Q: The target is a fibronectin type-III domain of human usherin: GVQPPVVTVLEPDAVQVTWKPPLIQNGDILSYEIHMPDPHITLTNVTSAVLSQKVTHLIPFTNYSVTIVACSGGNGYLGGCTESLPTYVTTHPT

The starting nanobody, numbered sequentially along its chain, is: QVQLVESGGALVQPGGSLRLSCAASGFTSSIRAMRWYRQAPGKEREWVAAITIIGGYPTYEDSVKGRFTISRDDARNTVYLQMNSLKPEDTAVYYCAAQDPGINLRIDEDDENLHWGQGTQVTVSS

Predicted complex (target, then binder):
């Protein structure tokens, strides 16, 4: 599976999300997606060459959950993707 | 290219219900979320609801929470909008939109990287 990401608060409205490729892969990873479903659903999708990404436009002093989804050949739906357990982070106050 | 076809729009009385459908076809493997928008005459298009493809997380504009439900049928590449307790102010052309990948996309706010359907008319009047 995919390990939860490491999340570092950079600014009240931004975090850096860093992750690793899945330990066991059943094919080449084609993409990663950062999921932040609460409080407002935010998606960031990057190529398999990216393992660290800044996420911006966040609400200050707010709890976020962050997961990484690794996709190896998805057909646009749940097949071919694996989601990590979440990392929780609170953004800084302004 | 992805193609989106909305259906199910009709004339209904206040308090009534409708279910809208959005069938997606063509190249759908990159789509990350599906959204519903609406546009009343003389007004700007506004976001109504969205659902993520991975995880199926729904979200709604405040004025429709508790009345509208977005859902999807993965096997048919179709997204639904169940609209209950309809009011005259819900009268609009309803559009389905498909979300391509992006960075820092708030799917309840940003209008970037979207493919649009042609719309279906919903009229709520006595």
């Amino acid at each position: 599976g995919v390990q939860p990401p490491v999340v570092t608060v950079l600014e009240p409205d931004a975090v850096q999300v860093t992750w690793k490729p899945p330990l066991i892969q059943n094919g080449d990873i084609l993409s990663y997606e950062i999921h932040m479903p609460d409080p407002h659903i935010t998606l960031t999708n990057v190529t398999s060459a990216v393992l660290s990404q800044k996420v911006t436009h966040l609400i200050p002093f707010t709890n976020y959950s962050v997961t990484i989804v690794a996709c190896s050949g998805g057909n646009g739906y749940l097949g071919g993707c694996t989601e990590s357990l979440p990392t929780y982070v609170t953004t800084h106050p302004t | 290219q992805v193609q989106l076809v909305e259906s199910g729009g009709a004339l209904v009385q206040p308090g009534g219900s409708l279910r809208l459908s959005c069938a997606a076809s063509g190249f759908t493997s990159s789509i990350r979320a599906m959204r519903w928008y609406r546009q009343a005459p003389g007004k700007e298009r506004e976001w109504v609801a969205a659902i993520t493809i991975i995880g199926g997380y729904p979200t709604y504009e405040d004025s429709v929470k508790g009345r509208f439900t977005i859902s999807r049928d993965d096997a048919r590449n179709t997204v639904y909008l169940q609209m209950n307790s309809l009011k005259p102010e819900d009268t609009a052309v309803y559009y389905c939109a498909a979300q391509d990948p992006g960075i820092n996309l708030r799917i309840d706010e940003d209008d970037e990287n979207l493919h649009w359907g042609q719309g279906t008319q919903v009229t709520v009047s006595s």

A: All structures and binding effects described here are computed predictions, not measurements.

Q: What does S29T do in the binder's CDR1?

A: Ser29 only grazes target Gly74 and Gly76. The variant ranks about the same as the starting design, which remains the baseline. Threonine grazes the same glycines, so its extra methyl group apparently adds little.

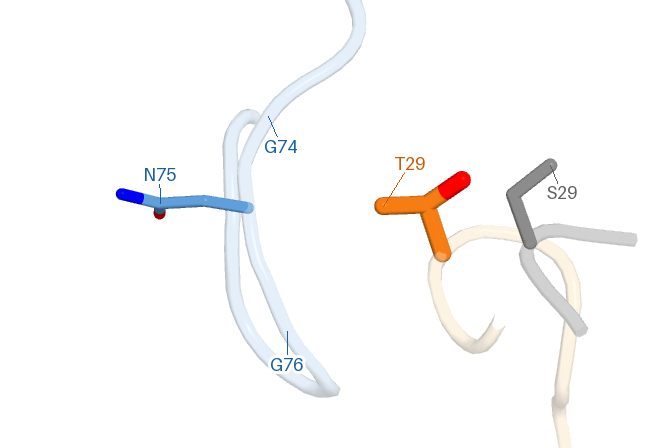
S29T near target Gly74, Asn75 and Gly76, with the old side chain gray, the new one orange and target residues blue. In every panel, a dashed line is a polar contact in that particular model; the text follows the consensus of the predictions, so the two can differ.

Q: And S29T/G102T?

A: This adds a replacement at CDR3's Gly102, which shares a backbone hydrogen bond with target Asn45. The pair ranks worse, although that bond survives and Thr29 meets target Asn75. Since S29T alone is neutral, the likely cost is a branched side chain where the binder's backbone lies against a target strand.

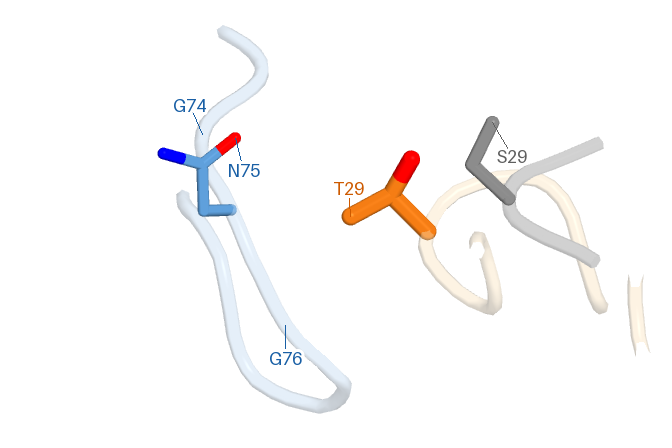
S29T beside target Gly74, Asn75 and Gly76.

Q: What about I54W in CDR2?

A: Ile54 rests against target His35, Val69 and Cys81. With tryptophan the design ranks better and becomes the baseline. Trp54 contacts target Val69, Cys81, Thr82 and Glu83 and hydrogen-bonds to Glu83, while binder Tyr57 shifts from target Pro37 to His35. The indole probably suits this patch by offering both a broad nonpolar face and a hydrogen-bond donor.

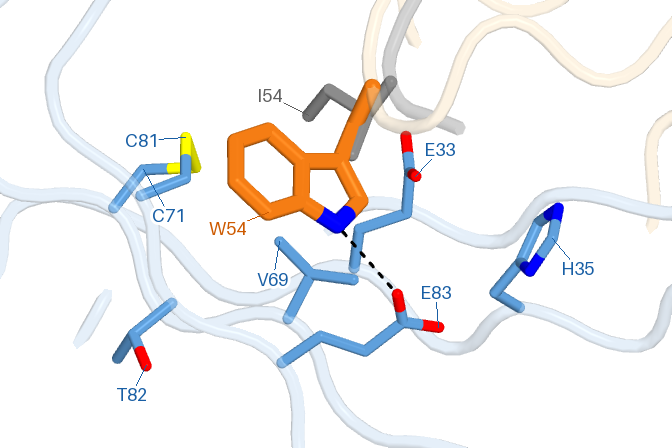
I54W among target His35, Val69, Cys81, Thr82 and Glu83.

Q: How does T52M/R106Q fare?

A: CDR2's Thr52 touches target Ile41 and Leu43, while CDR3's Arg106 lies against target His40 and hydrogen-bonds to it. This trial ranks far worse, with no reliable placement of the binder. Methionine may crowd the strand, or glutamine may be a poor substitute for arginine; the pair cannot tell us which.

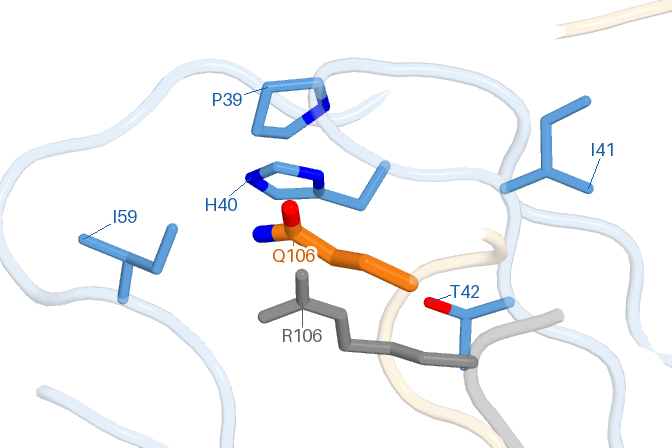
R106Q overlaid on the earlier design's pose, near target His40, Ile41 and Thr42.

Q: What happens with Y57L?

A: CDR2's Tyr57 leans on target His35. Leucine ranks better and joins Trp54 in the baseline. It only brushes target His35, Pro37 and Ile41, while binder Arg106 gains contact with target Thr42. The contacts do not clearly explain the gain, though a smaller side chain may fit more easily near Trp54.

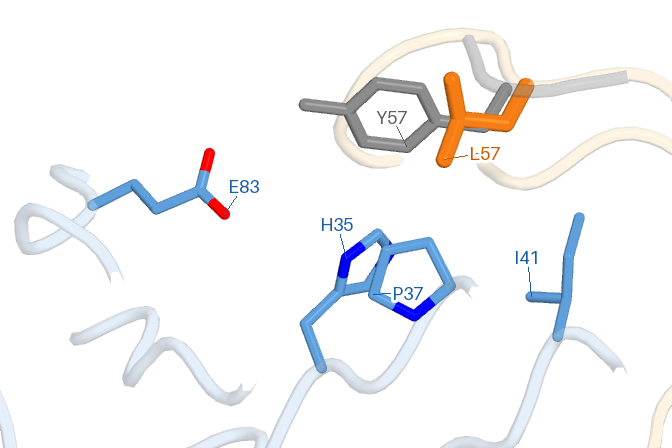
Y57L beside target His35, Pro37 and Ile41.

Q: And I103S/I107Y in CDR3?

A: Ile103 touches target Thr44. Ile107 sits against target Ile41 and Leu43, pairing its backbone with that of Ile41. The result ranks far worse, and its bound arrangement is uncertain. Serine gives up nonpolar surface and tyrosine may be too bulky, so either could be responsible.

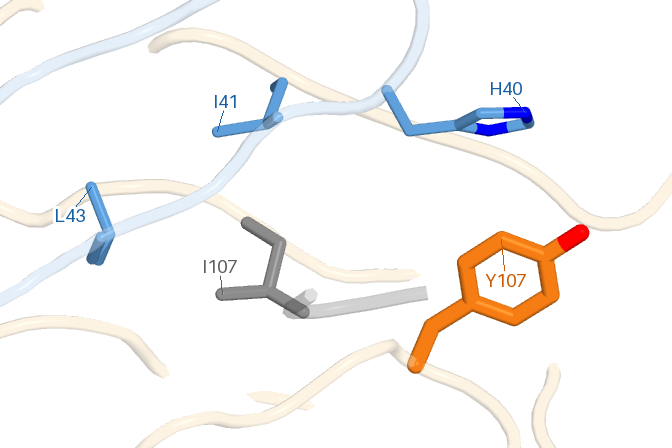
I107Y overlaid on the earlier pose, near target His40, Ile41 and Leu43.

Q: What does G102L do?

A: Binder Gly102 pairs with the backbone of target Asn45. Leucine here ranks far worse, and no dependable complex emerges. Together with the threonine result, this suggests that the position needs glycine's small size or its freedom to adopt unusual backbone angles.

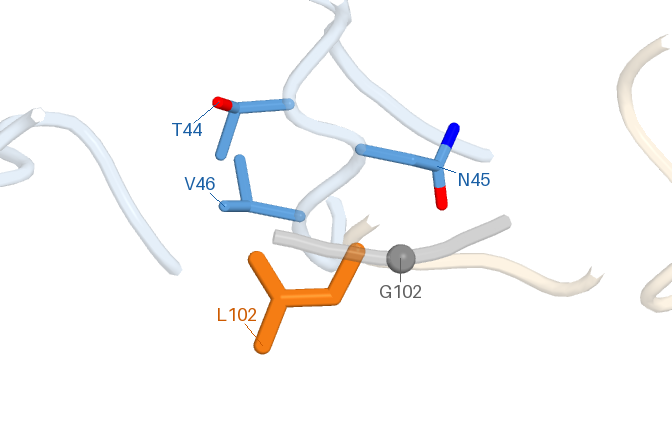
G102L beside target Thr44, Asn45 and Val46.

Q: What about G102L/I107V?

A: The original residues bond to the backbone of target Asn45 and Ile41, respectively, and Ile107 also contacts target Ile41 and Leu43. This too ranks far worse, without a trustworthy placement. G102L does as much alone, so we learn little about valine.

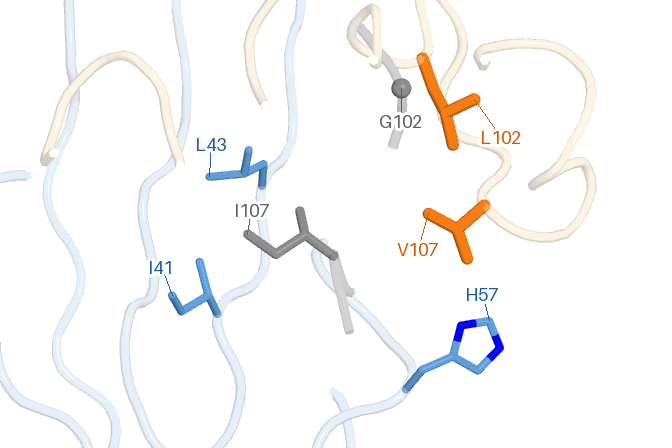
G102L/I107V overlaid on the earlier pose, with target Ile41, Leu43 and His57.

Q: How does L105N/R106G compare?

A: Binder Leu105 pairs with the backbone of target Leu43, and Arg106 engages target His40 and Thr42. The variant ranks far worse, and how it would dock is unclear. One replacement makes a nonpolar position polar, while the other removes a contacting side chain and loosens the backbone. Either might upset the pairing.

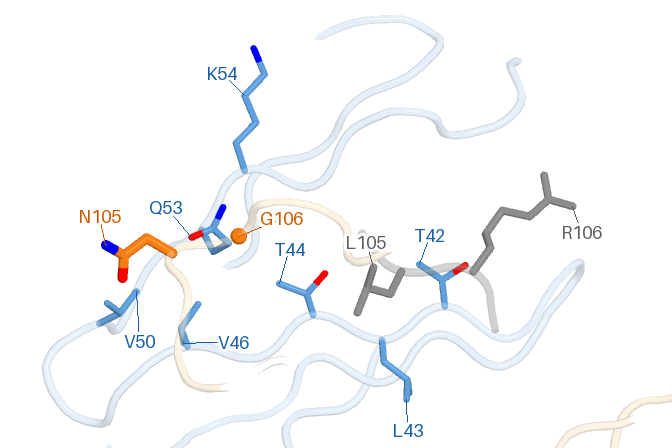
L105N/R106G overlaid on the earlier pose, near target Thr42, Leu43 and Thr44.

Q: And L105I/I107L?

A: Binder Leu105 and Ile107 bond to the backbone of target Leu43 and Ile41, respectively, and Ile107 nestles against both. The swap ranks better and is carried into the baseline. Those interactions persist, Ile105 adds packing against Leu43, and binder Gly102 gains a further hydrogen bond to target Asn45. Isoleucine's preference for extended strands may help, but neither replacement can be credited separately.

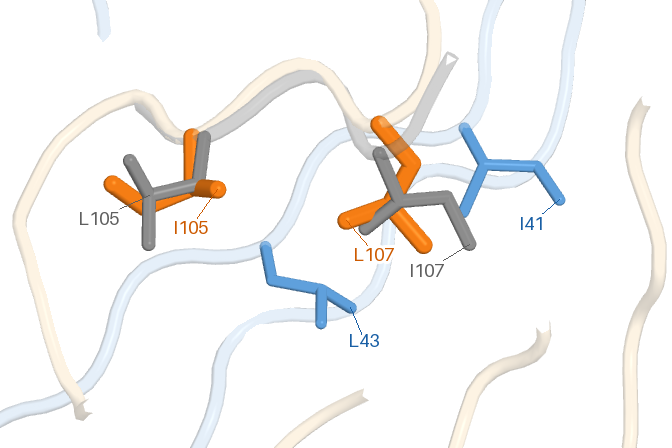
L105I/I107L against target Ile41 and Leu43.

Q: What comes of R32Y/R106Q?

A: In the baseline, CDR1's Arg32 touches target Asn45, and Arg106 still meets target His40 and Thr42. The pair ranks far worse and yields no convincing complex. R106Q also appears in an earlier poorly ranked pair, which makes it a suspect, though tyrosine may contribute.

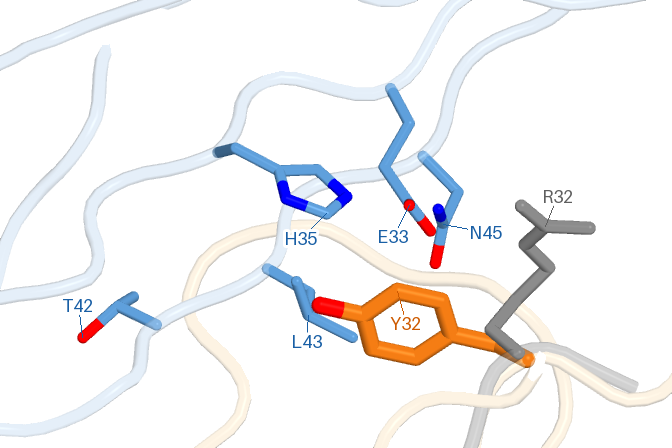
R32Y overlaid on the earlier pose, near target Glu33, His35 and Asn45.

Q: What about R106L alone?

A: Binder Arg106 hydrogen-bonds to target His40 and lies along His40 and Thr42. This single replacement ranks far worse, leaving the binder's position unresolved. Leucine's side chain is shorter and cannot hydrogen-bond, so arginine's reach and charged, bond-donating tip probably matter. That would also fit the pairs containing glutamine or glycine here.

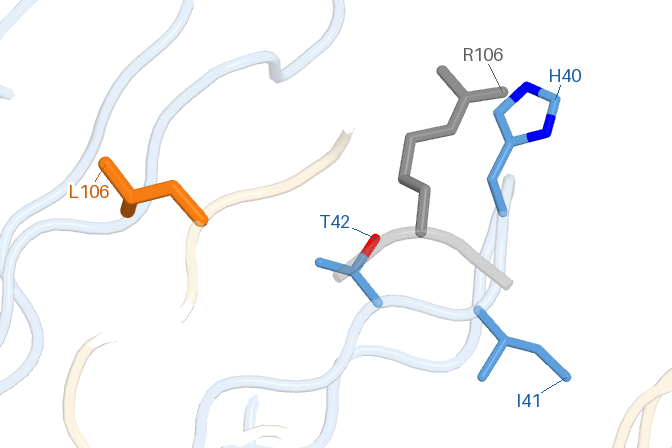
R106L overlaid on the earlier pose, beside target His40, Ile41 and Thr42.

Q: How does S29G fare?

A: Binder Ser29 now just skims target Tyr77. Glycine ranks about level, so the baseline keeps serine. Gly29 makes only faint contact with target Gly76, consistent with a peripheral position that tolerates small residues.

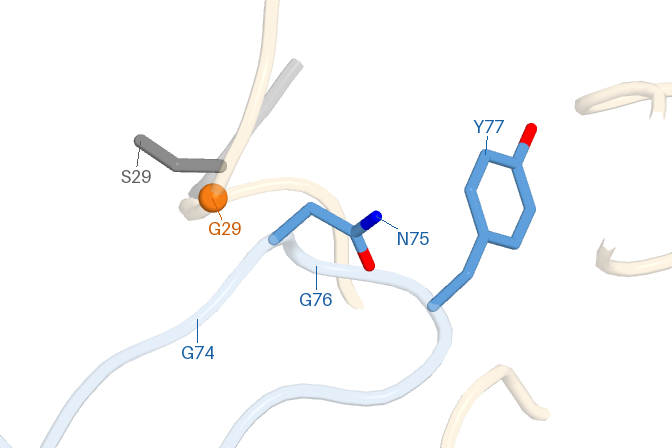
S29G near target Gly74, Asn75, Gly76 and Tyr77.

Q: And A33I/R106L?

A: CDR1's Ala33 lightly touches target Leu43, while Arg106 contacts target His40 and Thr42. The combination ranks far worse, with no credible docking. R106L is enough to explain that; isoleucine does not rescue it, and its own effect is unknown.

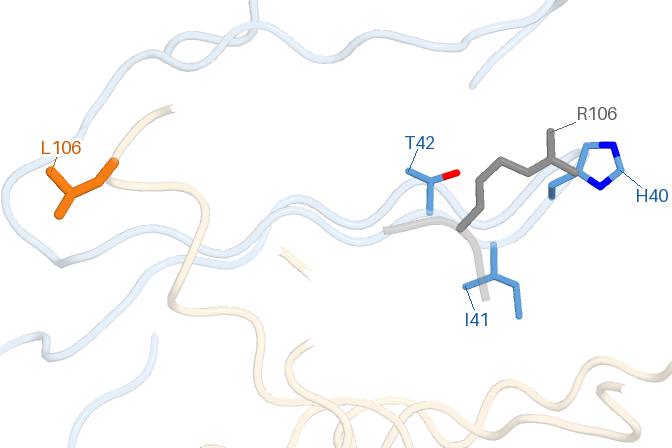
R106L overlaid on the earlier pose, with target His40, Ile41 and Thr42.

Q: What happens with N104S/D108Q in CDR3?

A: Asn104 hydrogen-bonds to target Thr44 and Thr56 and rests against Val55 and Thr56. Asp108 touches target His40 and hydrogen-bonds to it. This trial ranks far worse. Ser104 bonds to target Leu43 and Thr44 but no longer reaches Val55 or Thr56. Gln108 still touches His40 but bonds to the backbone of target Ile41 instead. Backbone pairing with target Asn45 also passes from binder Gly102 to Ile103, suggesting that the loop slips out of alignment, though either replacement could cause this.

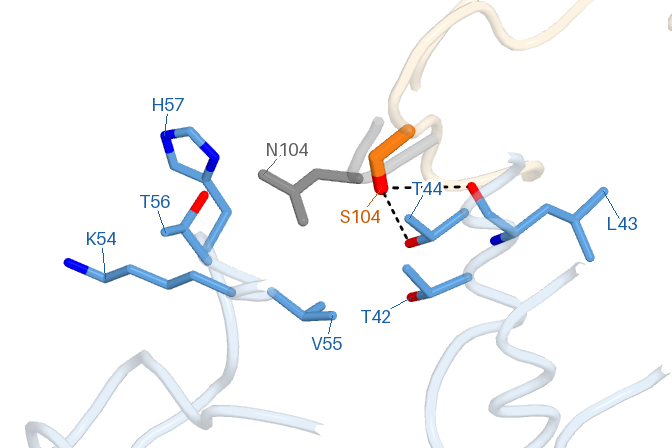
N104S among target Leu43, Thr44, Val55 and Thr56.

Q: What about W54S/I105V?

A: Binder Trp54 covers target His35, Val69, Cys81 and Glu83, hydrogen-bonding to Glu83, while Ile105 both touches and pairs with target Leu43. The variant ranks far worse. Ser54 keeps Val69 and Cys81 and bonds to target Glu33, but loses His35 and Glu83. Val105 retains only the backbone bond, and binder Asn104 loses much of its contact with target Val55 and Thr56. The smaller side chains probably leave the interface underfilled, though their shares cannot be separated.

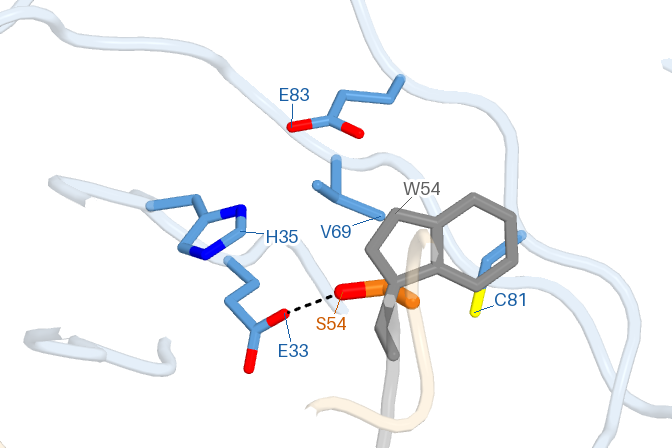
W54S among target Glu33, His35, Val69, Cys81 and Glu83.

Q: Which design is best overall?

A: The one carrying I54W/Y57L/L105I/I107L, which ranks far better than the start and has a confidently predicted interface: QVQLVESGGALVQPGGSLRLSCAASGFTSSIRAMRWYRQAPGKEREWVAAITIWGGLPTYEDSVKGRFTISRDDARNTVYLQMNSLKPEDTAVYYCAAQDPGINIRLDEDDENLHWGQGTQVTVSS

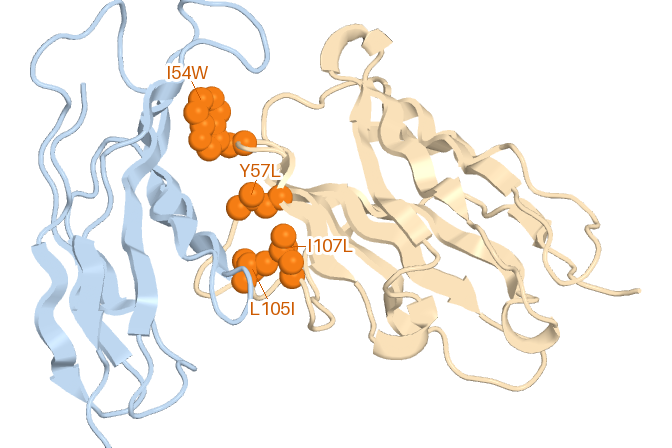
The final complex, with the target pale blue, the binder pale orange and side chains that differ from the start as orange spheres.

Q: What does this target want from a binder?

A: The predictions favor a CDR3 lying along the target from Ile41 to Asn45, held by backbone hydrogen bonds from binder positions 102, 105 and 107. They favor glycine at 102 and aliphatic side chains against target Ile41 and Leu43, with Ile105 and Leu107 the best pairing tried. Binder position 106 calls for arginine beside target His40. Binder Asn104, reaching target Thr56, and Asp108, bonding to His40, look worth keeping, although they are only tested together.

In CDR2, the preference is for a large aromatic hydrogen-bond donor at 54, spanning target Val69, Cys81 and Glu83, and for leucine over tyrosine at 57. Binder position 29 offers little to gain among the small residues tried. The predictions argue against adding a side chain at 102, replacing Arg106, or shrinking 54 and 105 together.